# Fitting a helical minibinder to a catalase peroxidase

This site on catalase peroxidase hpi from Peronosporaceae posed a mixed chemical problem. A binder had to cover greasy side chains such as tryptophan, methionine and leucine while accommodating the positive charges and hydrogen-bonding groups beside them. Nothing was measured in a laboratory: every structure and every effect was a computed prediction.

Target sequence: MQFWLRILGVSPEEAVALAGRPRSVVLQKTLGFSGSYSNNSTMLSNEYFTVLLTESWTAVSAKEFKATNKDIYMLDTDLALLEAPELKIWVEKFAKDEMAFKKVLSSAWHKVMTADHFRADSY

Starting minibinder, 89 residues: QSKKEELKKELQEQLDKLRAEVEKLKDDEEVYKKLKKIVDELATAPKEKIIELMKEFFKILEEYGIDYDEVLNIFINFHDIAMALSKLQ

The two are predicted to dock like this:
Amino acid sequence: MQFWLRILGVSPEEAVALAGRPRSVVLQKTLGFSGSYSNNSTMLSNEYFTVLLTESWTAVSAKEFKATNKDIYMLDTDLALLEAPELKIWVEKFAKDEMAFKKVLSSAWHKVMTADHFRADSY
Amino acid sequence: QSKKEELKKELQEQLDKLRAEVEKLKDDEEVYKKLKKIVDELATAPKEKIIELMKEFFKILEEYGIDYDEVLNIFINFHDIAMALSKLQ
Repeated sequence: MQFWLRILGVSPEEAVALAGRPRSVVLQKTLGFSGSYSNNSTMLSNEYFTVLLTESWTAVSAKEFKATNKDIYMLDTDLALLEAPELKIWVEKFAKDEMAFKKVLSSAWHKVMTADHFRADSY
Repeated sequence: QSKKEELKKELQEQLDKLRAEVEKLKDDEEVYKKLKKIVDELATAPKEKIIELMKEFFKILEEYGIDYDEVLNIFINFHDIAMALSKLQ
């Protein structure tokens, strides 16, 4: 998240949309986390934002939070979106407007995936 | 069973999903041929070619007025898995 904000110059709206991109459970576990915000992500949706806003979160480590009575996880950086008013407004908007989320996500993802050879090699 | 093996399996699952999405367009032979060729190339593409192939895929969707939310979902997953695999090697 911070890397994309600093290097690519994405807006707060774009950064929040990118945070809501799909995260597979297998990928999250490979990165050392317990799981994802969704176990049933078969279609692109605004589920990230609705889950982030509606669940109760308990820390399971310094960087990771678990939803009460669910096998659903968020990172400290995800919950941080709720602490900054300039970011939270977009979390709330995308939770209410899935089409707006999808349009911003598509545009932002294409922006960060453009043919910038330096950016592609940084991964 | 390593995490690397699981990621490879998930990468293949994303390719299978992408092929299924392209098969939905089978009745439009012009677009189907173009997209199928890209999917077949993607299956064996080195990581350096993945972004180029994805861009070409989306360009064709734009040209034919096809809006495929599921393709975006698949490509984000595919890209993130492919990058994670390259770091494990």

The binder's helix 4 lay across target P22, L44, L105 and W109, between the basic residues R21 and K102. Helix 3 met target W109, H110 and M113, and helix 1 met the stretch from S24 to T30. Each step applied replacements to the best design so far, called the reference. All replacements were in the binder.

## The central patch and helix 1

Step 1 combined K3→D + E10→K + M54→L + L72→F. K3 had rested on target T30, E10 had hydrogen-bonded to target S24, M54 had grazed target W109, and L72 had sat among target L44, L105, S106 and W109. This binder was predicted to be a far weaker hit than the reference. It could not be placed reliably on the target. Crowding at position 72 or charge reversal at position 10 may have been responsible.

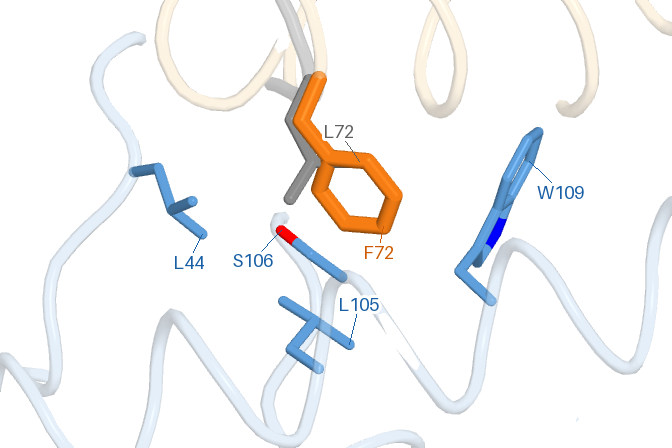
L72→F among target L44, L105, S106 and W109, with the old side chain gray, the new one orange and target residues blue. Only one of the repeated predictions is pictured each time, with dashes for its possible hydrogen bonds; the text goes by what most predictions agree on, which may be fewer bonds.

Step 2 tried K3→Q + I51→Q, at residues touching target T30 and M113 respectively. The modelled complex appeared about as stable as the reference, which was kept. Q51 still lay against M113, suggesting that a polar side chain could serve there. Binder D69 lost its salt bridge to target K102, while binder N77 gained a hydrogen bond to the backbone of target T42, perhaps in compensation.

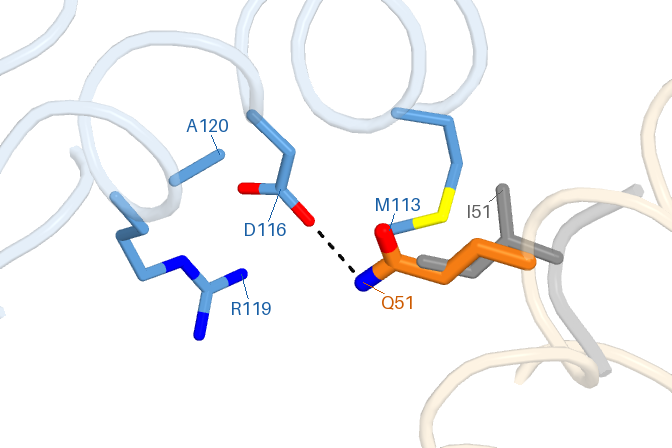
I51→Q with target M113, D116, R119 and A120.

Step 3 made M54→S + F58→N + L72→Y + L88→T. F58 had covered target W109 and H110, L72 had occupied the central patch, and M54 and L88 had brushed target W109 and T30 respectively. In the prediction, the set severely compromised binding. No dependable arrangement emerged. Removing a ring from W109 while forcing another into the leucine's place plausibly disrupted the packing.

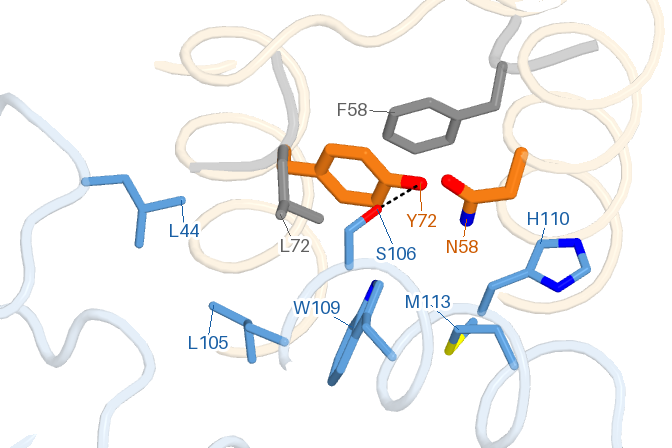
L72→Y and F58→N with target L44, L105, S106, W109, H110 and M113.

Step 4 introduced K3→E + L7→S. Both original residues had touched target T30, and L7 had also reached V26 and L27. The model expected binding to hold, and the reference stayed. E3 now met target K29, and S7 hydrogen-bonded to T30, possibly offsetting the lost nonpolar contact. Again the binder gave up the D69 salt bridge and gained the N77 hydrogen bond.

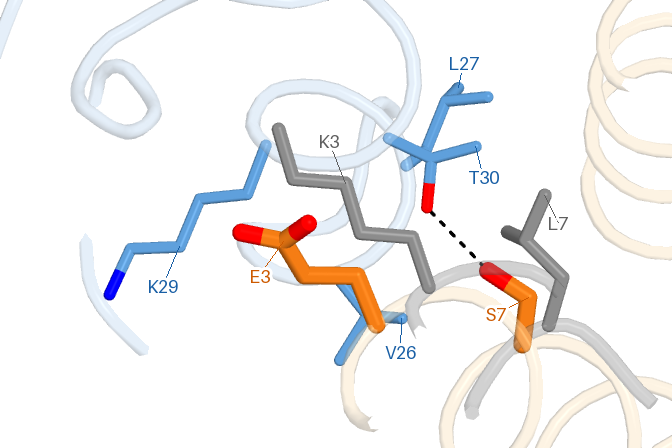
L7→S and K3→E with target V26, L27, K29 and T30.

## Along helix 4

Step 5 combined E6→K + Y64→K + H79→Q + K87→A. H79 had leaned on target W109 and M113, whereas the others had made little or no contact. The binder's predicted hold on the target loosened. Q79 kept M113 but lost W109, suggesting that a ring suited this position, although the accompanying replacements may also have mattered.

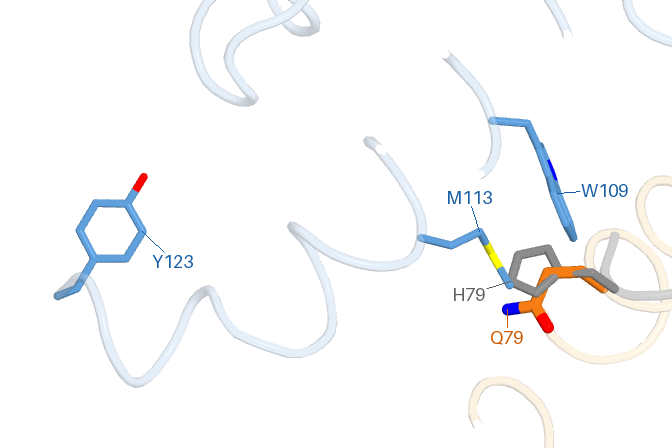
H79→Q with target W109, M113 and Y123.

Step 6 made E10→R + F58→V + D69→E + N77→V. On the target, E10 had engaged S24 and V26, F58 had covered W109 and H110, D69 had paired with K102, and N77 had touched P22. The result was a far weaker predicted hit than the reference. With no trustworthy placement, the cause remained uncertain, but disturbing three contacting helices at once may have removed too much support.

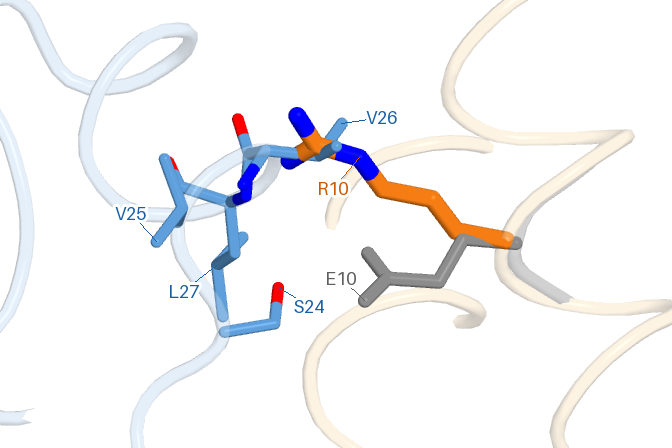
E10→R, with the variant laid onto the earlier design's pose, beside target S24, V25, V26 and L27.

Step 7 tried E48→S + N73→A. E48 had no lasting contact, and N73 had rested on target L44. The computed complex appeared more stable, and this design became the reference. A73 retained L44, while binder N77 settled against target T42 and hydrogen-bonded to its backbone. The smaller alanine may have let the helix seat better, though its effect was not separated from that of S48.

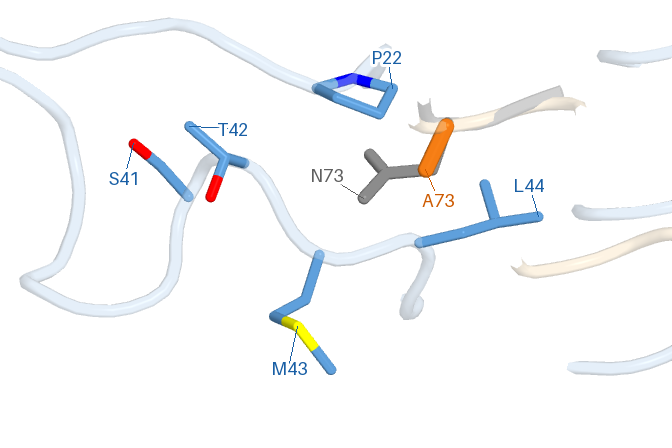
N73→A with target P22, S41, T42, M43 and L44.

Step 8 introduced A73→F + H79→F, where A73 had touched target L44 and H79 had touched target W109 and M113. The pair appeared neutral for predicted binding and was not kept. F73 spread over target P22 and S41 through L44, but binder N77 lost its bond to target T42, and F79 lost M113. The added packing may simply have balanced these losses.

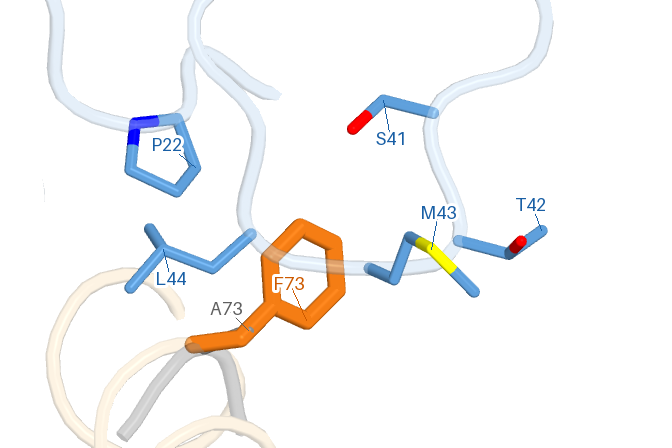
A73→F with target P22, S41, T42, M43 and L44.

Step 9 made A73→E + D80→H, replacing the alanine on target L44 and the aspartate that paired with target R21. The model expected binding to fall sharply. E73 hydrogen-bonded to the L44 backbone, and H80 lay against target L27 and Y123 instead of R21. Leaving the arginine, or partly burying a glutamate, probably cost more than the new contacts returned.

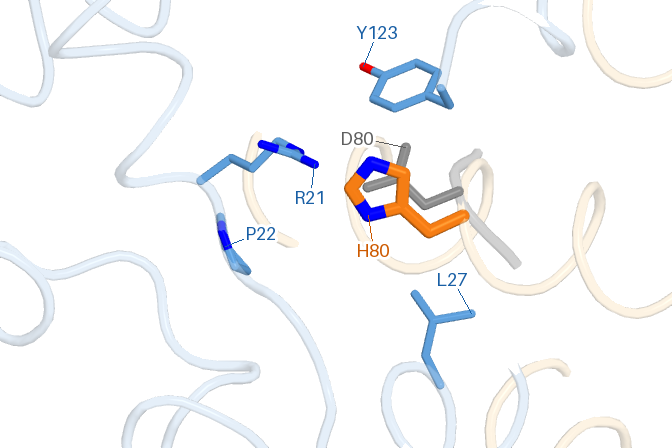
D80→H with target R21, P22, L27 and Y123.

## The nonpolar contacts and their neighbours

Step 10 combined L7→I + L72→K. L7 had covered target V26, L27 and T30, and L72 had lain against target S106 and W109. The modelled hold loosened greatly. I7 kept L27 and T30, but K72 touched only target L44, and binder I76 lost target L105. The lysine was the likelier cause, since a charged group pays to shed water in a greasy patch.

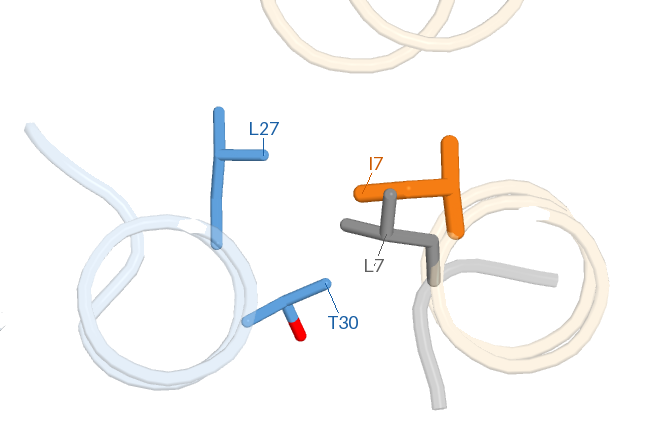
L7→I, with the old binder laid onto the new pose, beside target L27 and T30.

Step 11 tried I51→S + M54→N + H79→Y + D80→M. On the target, I51 had touched M113, M54 had touched W109, H79 had touched both, and D80 had paired with R21. This binder was a stronger predicted hit and became the reference.

N54 hydrogen-bonded to W109, whose ring NH can donate to an amide oxygen. Y79 kept both of the histidine's partners and added target F118, while binder S51, N54 and K55 all met M113. M80 only skimmed target R21 and L27. Better coverage around the tryptophan plausibly outweighed the lost salt bridge, but no single replacement could be credited.

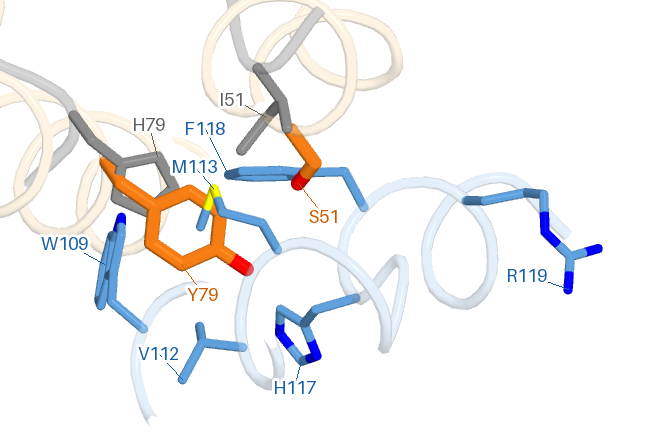
H79→Y and I51→S with target W109, V112, M113, H117, F118 and R119.

## The flanks near target K102 and T30

Step 12 made L7→H + D69→A. L7 had rested on target L27 and T30, and D69 had touched target L44 and formed the salt bridge to K102. The modelled complex appeared far less stable than the reference. H7 hydrogen-bonded to T30 but left L27, and A69 lost K102. Similar losses had been tolerated in step 4, so these contacts did not fully explain the drop.

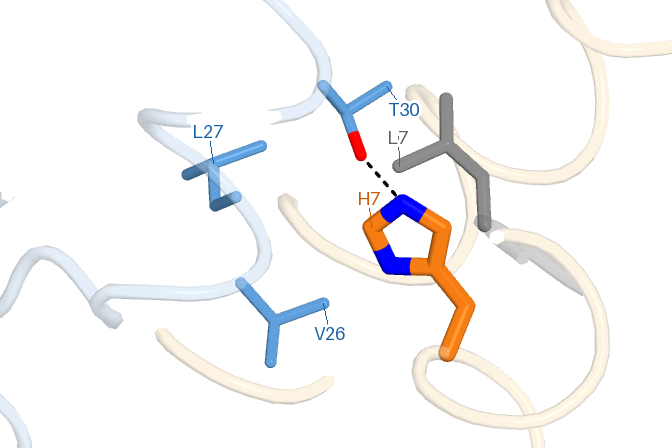
L7→H with target V26, L27 and T30.

Step 13 introduced D69→E + A73→N. D69 had engaged target L44 and K102, and A73 had touched target P22 and L44. By the calculation, the pair was neutral for binding, and the reference stayed. E69 preserved the salt bridge, and N73 hydrogen-bonded to the backbone of target T42. Either acid seemed able to reach the lysine, and alanine did not appear essential at position 73.

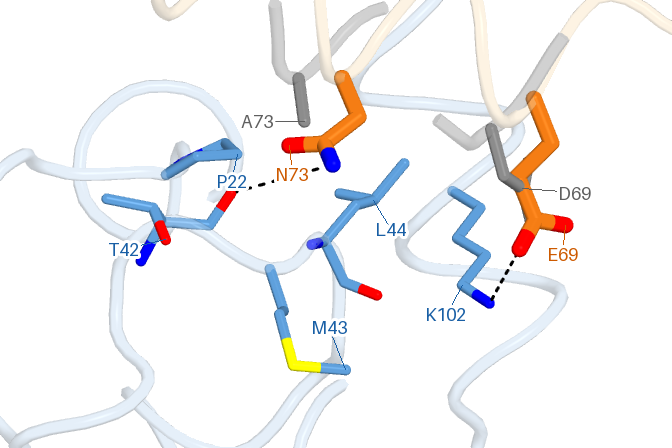
A73→N and D69→E with target P22, T42, M43, L44 and K102.

Step 14 combined E6→I + K17→L in helix 1. E6 had brushed target V26 and T30, and K17 had no persistent contact. The model expected binding to rise, and both replacements entered the reference. Their contacts were essentially unchanged and did not explain the gain. An effect on the binder's own fold was one untested possibility.

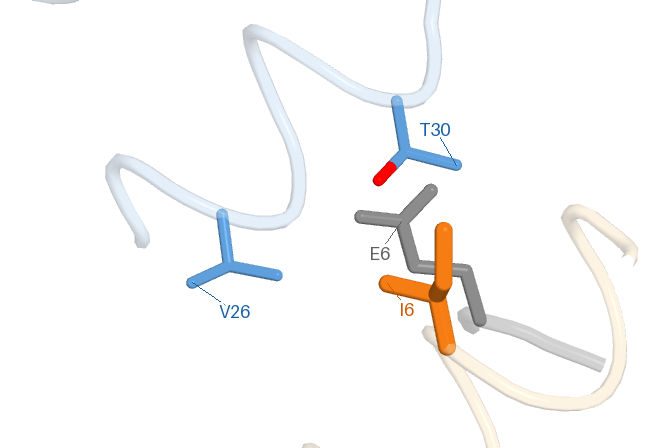
E6→I with target V26 and T30.

## The far end of helix 4

Step 15 tried N77→L + M83→K. N77 had hydrogen-bonded to the backbone of target T42, and M83 had lain against target F118. The predicted hold became much looser. L77 touched target P22, R23 and T42, but its side chain could not hydrogen-bond, and K83 merely grazed target A120. Losing a polar anchor and a nonpolar contact together was a likely cause.

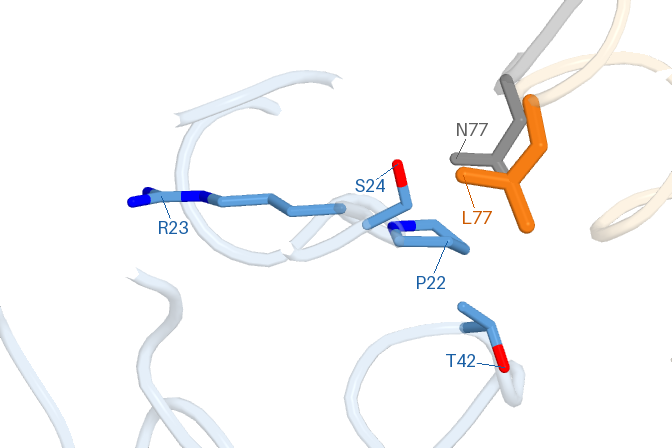
N77→L with target P22, R23, S24 and T42.

Step 16 made I6→W + K47→L + M80→G + K87→L. In this reference, M80 had nestled against target W4 and R21, while the others had made slight contact at most. The variant was predicted to be a far weaker hit. W6 met target V26, but G80 only brushed target L27. Glycine removes packing and tends to destabilize helices, making it the leading suspect.

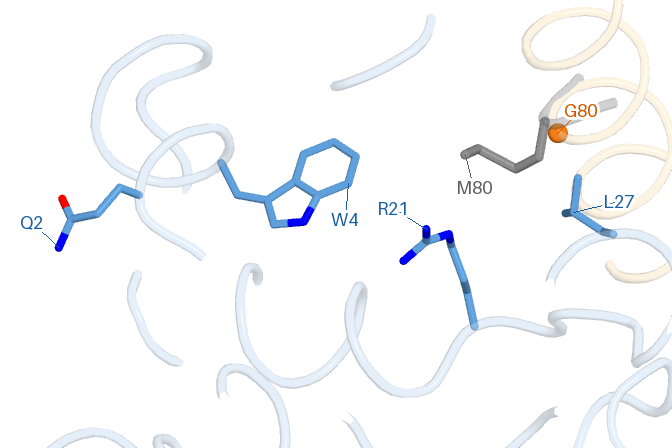
M80→G with target Q2, W4, R21 and L27.

Step 17 introduced K8→E + L85→I, at positions without lasting target contact. The computed complex appeared as stable as the reference, which was retained. Neither new side chain engaged the target, which probably explained the tolerance.

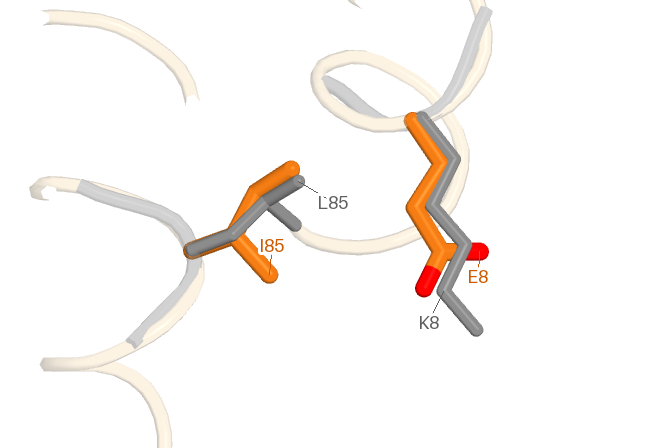
K8→E and L85→I, with no target residue near enough to draw.

## The interface as a whole

The best design came from step 14 and was predicted to bind far better than the start, with a confidently modelled interface. It carried E6→I + K17→L + E48→S + I51→S + M54→N + N73→A + H79→Y + D80→M.

Final sequence: QSKKEILKKELQEQLDLLRAEVEKLKDDEEVYKKLKKIVDELATAPKSKISELNKEFFKILEEYGIDYDEVLAIFINFYMIAMALSKLQ

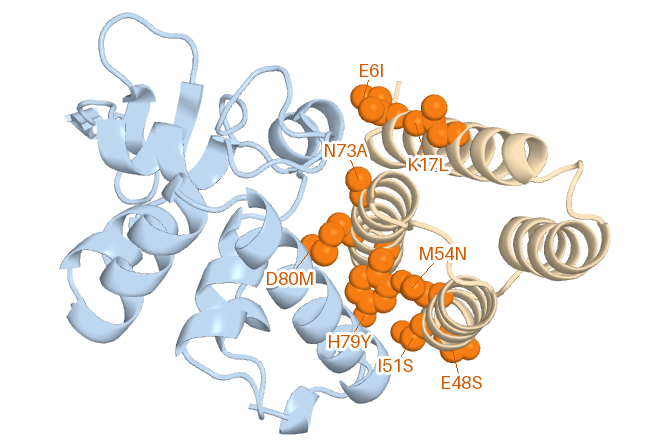
The final complex, with the target pale blue, the binder pale orange and side chains that differ from the start as orange spheres.

Because replacements came in groups, the preferences at single positions remained inferences. The predictions favored a nonpolar centre, with binder L72 and I76 on target L105 and W109. Beside it they favored an aromatic ring at position 79, with tyrosine reaching target W109, M113 and F118. Flexible nonpolar chains extended the patch, M80 on target W4 and R21 and M83 on target F118.

Around that centre, the favored designs gave polar groups specific partners: N54 with target W109, N77 with the backbone of target T42, Y68 with target S106, E10 with target S24, and an acid at position 69 with target K102. Alanine or asparagine suited binder position 73, and positions 3 and 51 accepted several side chains. Leucine at position 7 covered target L27 and T30, though serine was tolerated.

The predictions disfavored designs with an aromatic or lysine residue at binder position 72, an aliphatic one at 77, histidine or glycine at 80, a positive charge at 10, or a smaller residue in place of F58.